The surface covered by the binder is a largely helical face of a PqqD family chaperone for lasso peptide biosynthesis, from Bacillales. Hydrophobic and polar side chains mingle on its helices, with strands on one side and a short loop on the other, both bearing glutamates. The binder is a nanobody of 117 residues. All structures here are modelled, and each effect on binding is a computed judgement of the predicted interface rather than a measurement.

Target sequence, which may be one domain of the protein: MSTNQSLLPARPIQRETGNIASDMNGEKVLLNVNKGKYFNLGEIGGVIWELLEQPMSIRSIVDQLLSIYAVERATCEQQLLAFLDQLLDEGLIFMHDEVRD

Starting nanobody: DVQLVESGGGVVQPGGSLRLSCVASGYTFSSLFMGWYRQAPGKEREKVAHIADSGSTEYADSAKGRFTISRDESKNTVYLQMNSLRPEDTAAYYCRAEVIRPGGNYWGQGTLVTVSS

Residues are numbered sequentially along each chain, not by an antibody scheme. In the starting model, L32 and F33 of CDR1 lie against target I44 and V71, while D53 and S54 of CDR2 meet the target loop at A70 to E72. In CDR3, I100 sits among target I44, I48, Q79 and F83, R96 forms a salt bridge with target E43, and E98 hydrogen-bonds to the backbone of target E43 and I44. This design is the current lead until a mutant outranks it.

The first mutant swaps S to D at position 54 and ranks far lower. In the lead, S54 hydrogen-bonds to the backbone of target A70 and rests against V71 and E72. The mutant has no reliable pose from which to read new contacts, but a carboxylate is a poor substitute for a hydrogen-bond donor and may also be repelled by E72.

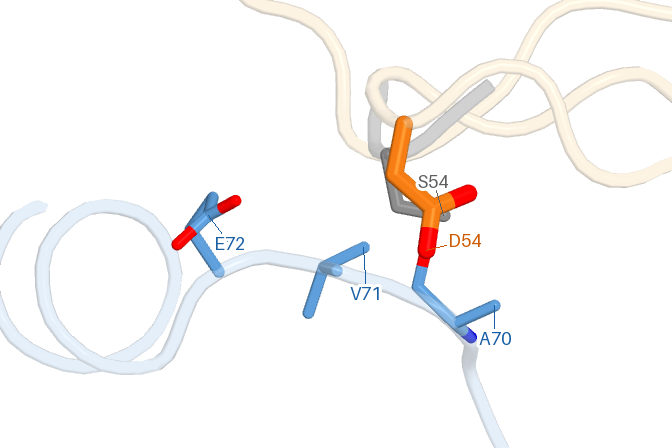
The S to D swap at position 54 beside target A70, V71 and E72, with the old side chain gray, the new one orange and target residues blue. Dashes in these pictures mark polar contacts in a single prediction; some don't hold up in repeat predictions, and the text doesn't count them.

Swapping D to I at position 53, V to N at 99 and I to S at 100 is predicted to impair binding severely. V99 only grazes target Q79, but D53 hydrogen-bonds to target T75 and the E72 backbone, and I100 fills a mostly hydrophobic patch. Serine would leave much of that patch uncovered, although the loss cannot be assigned to one swap and the mutant's placement is uncertain.

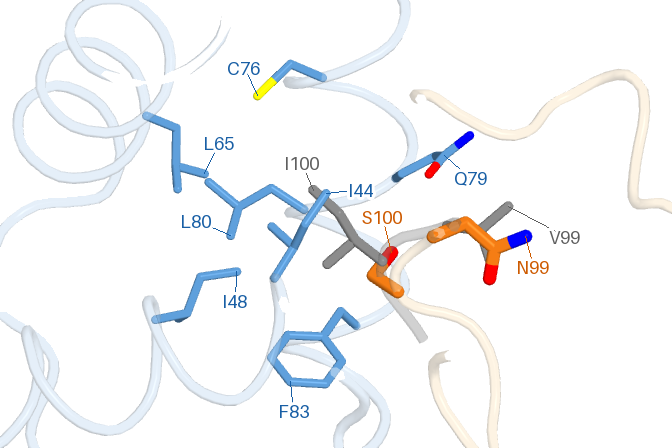
I to S at 100 and V to N at 99, laid onto the lead's pose near target I44, I48, Q79 and F83.

On its own, D to S at position 53 ranks lower. The aspartate lies against target V71 and E72 as well as making its hydrogen bonds, and the shorter serine may not reach as far. With no dependable model of the new complex, that remains an inference.

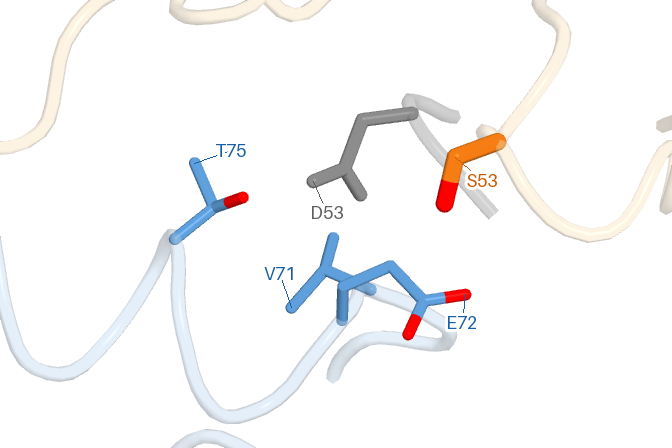
D to S at 53, laid onto the lead's pose beside target V71, E72 and T75.

A mutant with L to E at position 32, D to N at 53 and G to P at 103 is expected to be a much weaker binder, and finds no convincing pose. Glutamate brings charge to where L32 nestles against target I44, V71, T75 and Q79. Proline restricts the backbone where G103 pairs with that of target N40. Either could be costly, as could the change at 53.

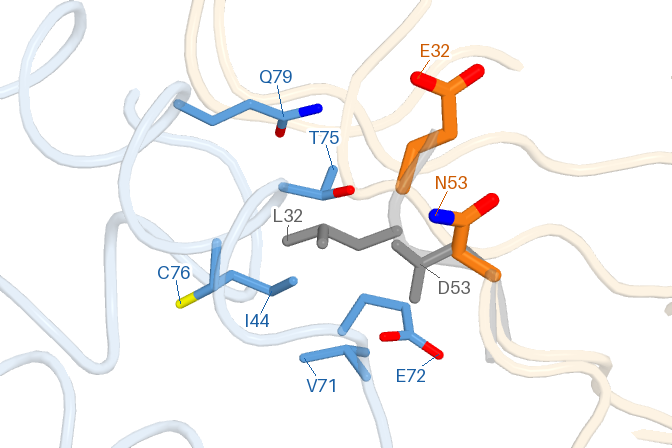
L to E at 32 and D to N at 53, laid onto the lead's pose near target I44, V71, E72 and T75.

F to V at position 33 is predicted to improve binding, and this mutant becomes the current lead. The phenylalanine lay against target I44, Y69 and V71, whereas valine only brushes the last two. Binder L32 gains a contact with target C76, and D53 loses its hydrogen bond to T75. The smaller residue may let the neighbouring leucine settle further in, though the contacts do not fully explain the gain.

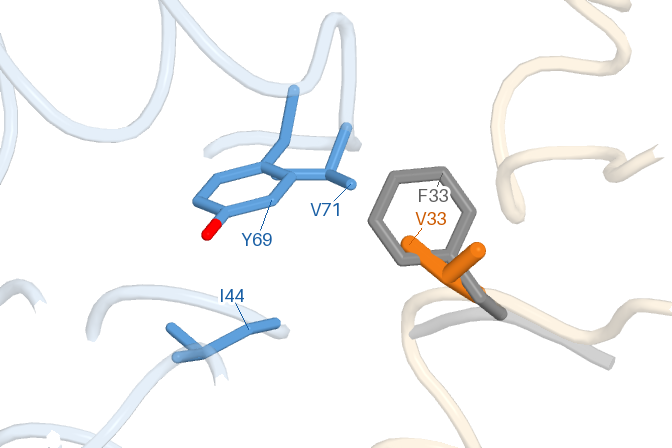
F to V at 33, with target I44, Y69 and V71.

With S to Y at position 54, R to K at 101 and G to T at 104, the design ranks far worse. R101 and G104 lie at the fringe of the interface, while S54 bonds to the backbone of target A70. No trustworthy pose emerges. Taken with the aspartate result, this suggests that the target loop suits a small neutral residue at 54, although tyrosine is not tested alone.

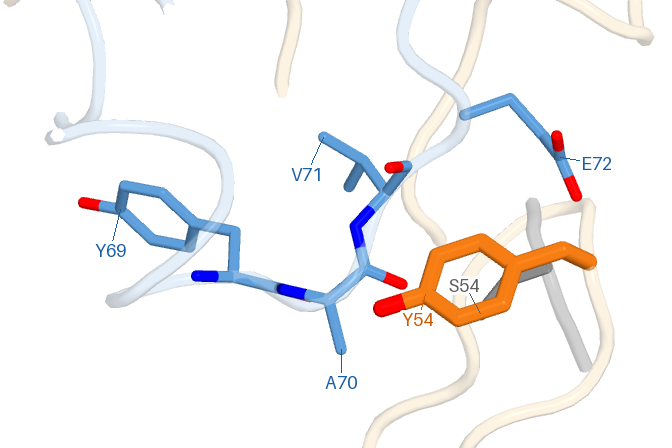
S to Y at 54, laid onto the lead's pose by target Y69, A70, V71 and E72.

The combination of V to T at position 99, I to F at 100 and G to S at 104 is predicted to bind much more weakly. Of the original residues, only I100 is closely engaged, against target I44, I48, Q79 and F83. Phenylalanine keeps the hydrophobic character but may be the wrong shape for this hollow. The model cannot place the mutant with confidence, and the other swaps may contribute.

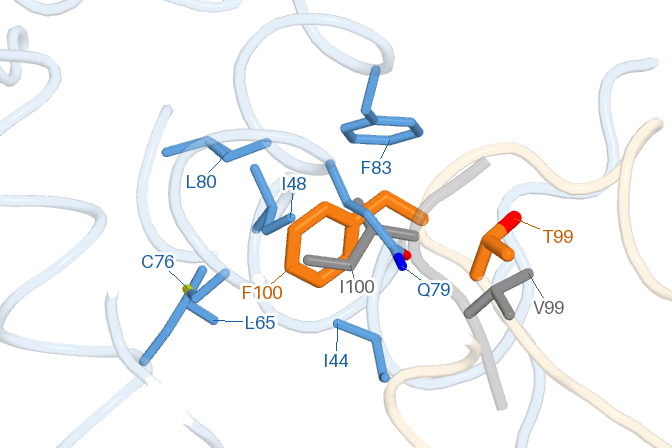
I to F at 100 and V to T at 99, with target I44, I48, Q79 and F83.

Swapping S to N at position 30, I to P at 100 and R to K at 101 also ranks far lower, with no settled pose. Both S30 and I100 hydrogen-bond to target Q79 through their backbones. Proline lacks an amide hydrogen and has less hydrophobic reach than isoleucine, which makes it a plausible, unproven cause.

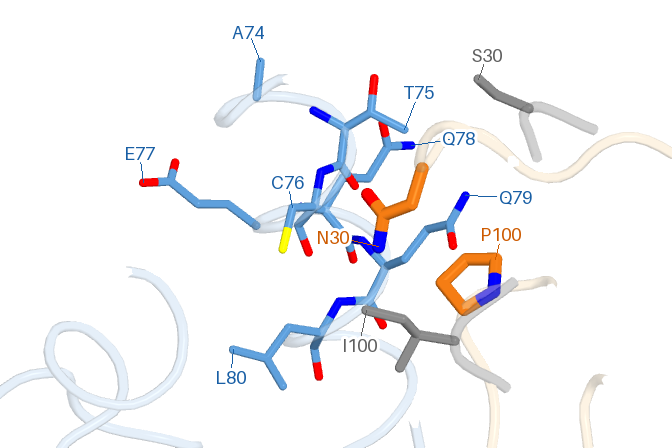
I to P at 100 and S to N at 30, laid onto the lead's pose near target T75, C76, Q78 and Q79.

R to Y at position 101 leaves the ranking about the same, and the swap is not kept. Arginine makes only glancing contact with target L41 and F83. Tyrosine lies along the helix at Q79, A82, F83 and Q86 and adds a backbone hydrogen bond to Q79, while binder I100 reaches target C76. However, binder P102 leaves F83 and Q86, and L32 leaves I44, so the gains and losses may cancel.

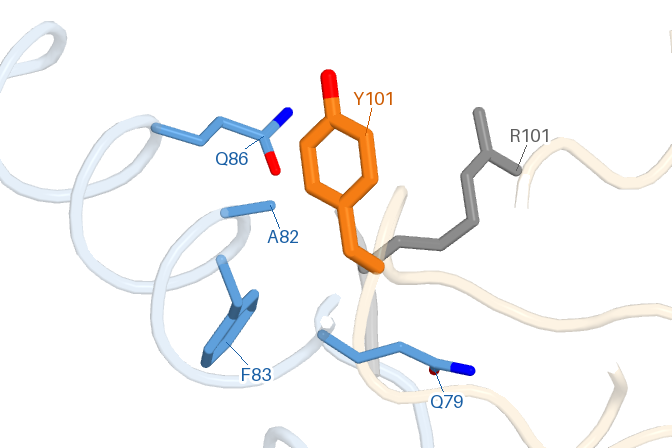
R to Y at 101, with target Q79, A82, F83 and Q86.

L to I at position 32 is predicted to impair binding sharply. In the current lead, the leucine touches target I44, V71, T75, C76 and Q79, and the mutant cannot be positioned reliably. Isoleucine is the same size but branches closer to the backbone, so shape is the likely difficulty in this setting, with valine at 33.

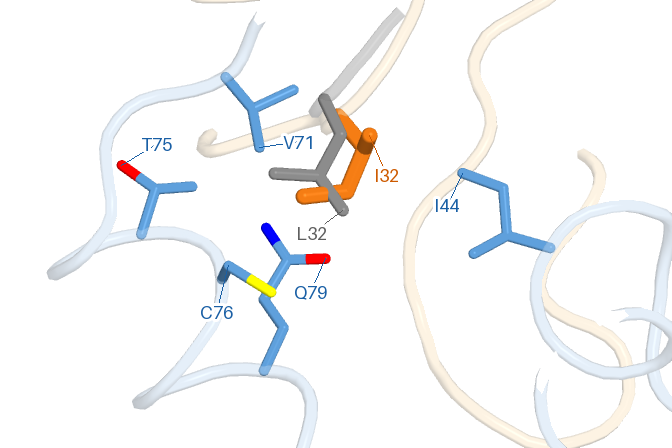
L to I at 32, with target I44, V71, T75, C76 and Q79.

A much weaker binder is expected from S to N at position 30, L to N at 32 and R to S at 96. These swaps put a polar amide at the leucine's hydrophobic site and remove the arginine that pairs with target E43. Both are reasonable explanations, but they arrive together and yield no credible pose.

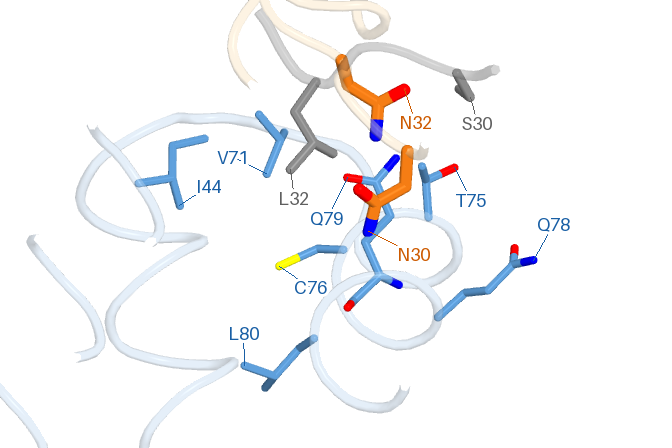
L to N at 32 and S to N at 30, laid onto the lead's pose near target I44, V71, C76 and Q79.

The mutant with V to L at position 99, R to K at 101 and N to S at 105 ranks higher and takes over as the current lead. Leucine rests against target Q79, which valine scarcely reached, and lysine stays as peripheral as arginine. Serine keeps contact with target E27 but loses the asparagine's hydrogen bond, and binder R96 now pairs with E27 as well as E43. Better packing or charge pairing may be responsible, but no swap is isolated.

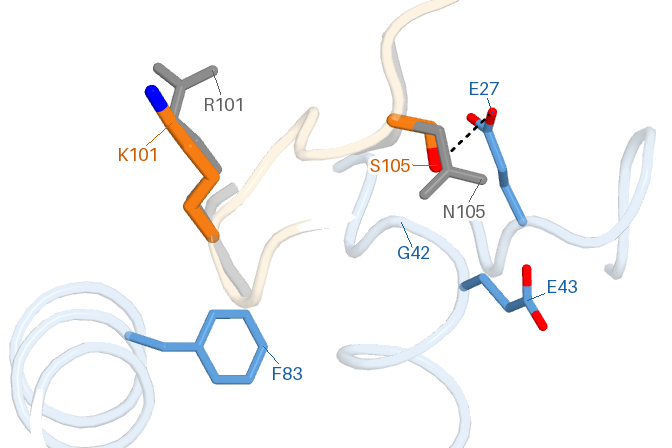
N to S at 105 and R to K at 101, with target E27, G42, E43 and F83.

D to K at position 53, R to Y at 96 and S to R at 105 together rank far worse. Tyrosine cannot reproduce the salt bridges from R96 to target E27 and E43. Lysine near target E72 and arginine near E27 look complementary in charge, yet the complex has no well-defined pose, so adding positive residues near these glutamates is not enough here.

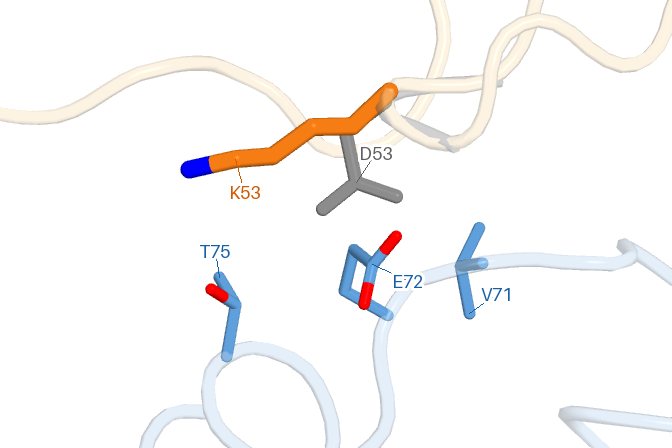
D to K at 53, laid onto the lead's pose beside target V71, E72 and T75.

Swapping S to T at position 30, D to V at 53 and R to K at 96 is predicted to give much weaker binding, again without a dependable pose. Lysine keeps the charge but lacks the broad guanidinium group with which R96 spans target E27 and E43. Valine cannot offer the polar interactions of D53 at the target loop, and threonine adds a branch near target Q79. Their separate effects are unknown.

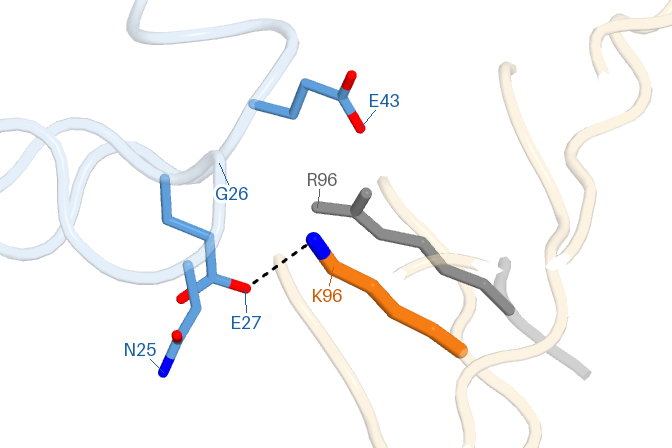
R to K at 96, with target N25, G26, E27 and E43.

A mutant carrying L to I at position 32, V to F at 33 and K to Y at 101 ranks far higher and becomes the current lead. I32 keeps target I44 and V71, gives up T75, C76 and Q79, and gains Y69. The restored F33 lies against target E43 and Y69, and Y101 again covers the helix from Q79 to Q86. Binder F29 now meets target Q78 and Q79, and S54 pairs backbone to backbone with A70, while A52 leaves V71 and D53 leaves E72. Earlier, isoleucine alone ranked far lower, tyrosine alone was neutral, and removing the phenylalanine helped. The residues therefore appear to depend on their neighbours, perhaps through a reseating of CDR1.

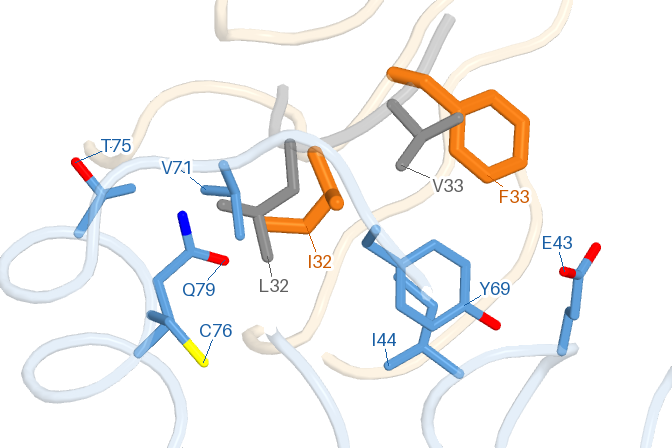
L to I at 32 and V to F at 33, with target E43, I44, Y69, V71 and Q79.

With D to N at position 53, Y to Q at 101 and G to H at 104, binding is predicted to be far weaker. D53 now touches only target V71, but Y101 covers a stretch of helix and G104 bonds to the backbone of target L41. Glutamine removes the aromatic surface, and histidine may crowd the strand, although the pose is too uncertain to confirm either.

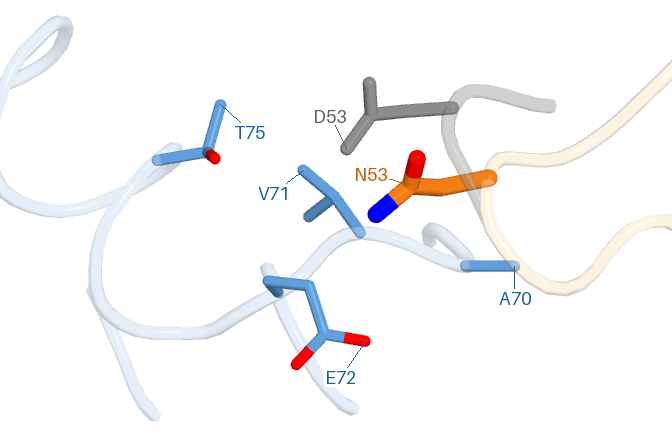
D to N at 53, laid onto the lead's pose by target A70, V71, E72 and T75.

L to S at position 99, Y to L at 101 and G to R at 103 produce a mutant that ranks far lower and lacks a reliable pose. L99 and G103 make only light contact in the lead, so losing the tyrosine ring against target F83 is one candidate cause. A bulky arginine in place of glycine could also disturb the CDR3 turn.

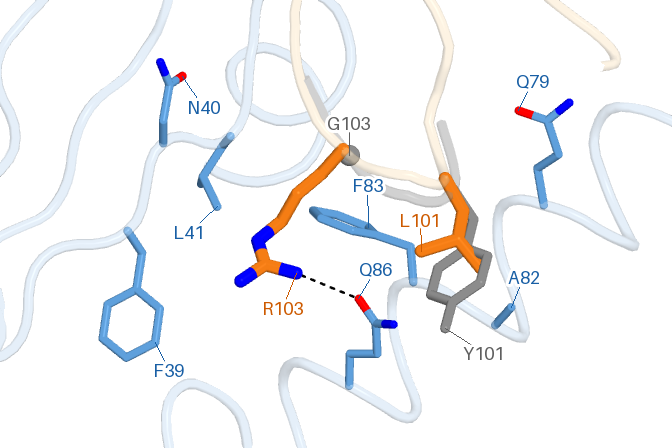
Y to L at 101 and G to R at 103, with target N40, L41, Q79, F83 and Q86.

The best design overall is the lead established by the joint swaps at 32, 33 and 101. It differs from the start by L to I at position 32, V to L at 99, R to Y at 101 and N to S at 105. It ranks far higher than the start, and its interface is predicted with confidence.

Final nanobody: DVQLVESGGGVVQPGGSLRLSCVASGYTFSSIFMGWYRQAPGKEREKVAHIADSGSTEYADSAKGRFTISRDESKNTVYLQMNSLRPEDTAAYYCRAELIYPGGSYWGQGTLVTVSS

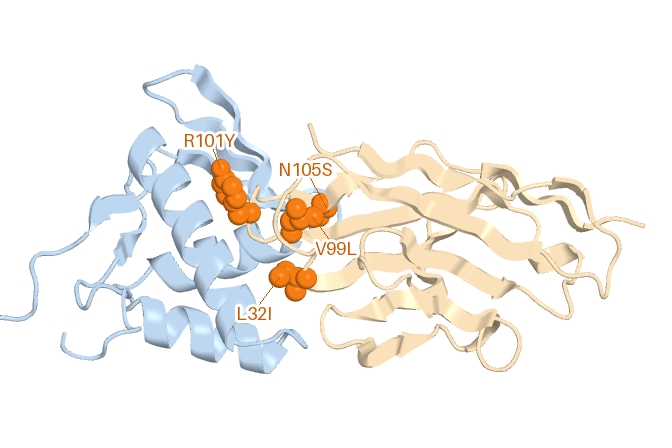
The final complex, with the target pale blue, the binder pale orange and the side chains that differ from the start as orange spheres.

For this target, the predictions favor hydrophobic coverage of I44, Y69, V71 and F83, bordered by polar contacts. On the binder, that means isoleucine at 100 and a matched hydrophobic pair at 32 and 33, best seen as isoleucine and phenylalanine alongside tyrosine at 101. Target Q79 takes backbone hydrogen bonds from binder positions 30, 100 and 101, with F29 resting against it. On the acidic side, the models retain R96 paired with target E43, and E98 bonded to the target backbone despite the like charge nearby. At the target loop they favor a small neutral serine at 54 and aspartate at 53, every replacement of which ranks lower, though the final contacts do not explain why.

The predictions argue against an acidic residue at 54. Less firmly, because the evidence comes from combined swaps, they disfavor bulk at 54, polar residues at 32, replacing R96 or I100, and losing the glycines at 103 and 104. Even a conservative swap at 32 should be judged together with the residues around it.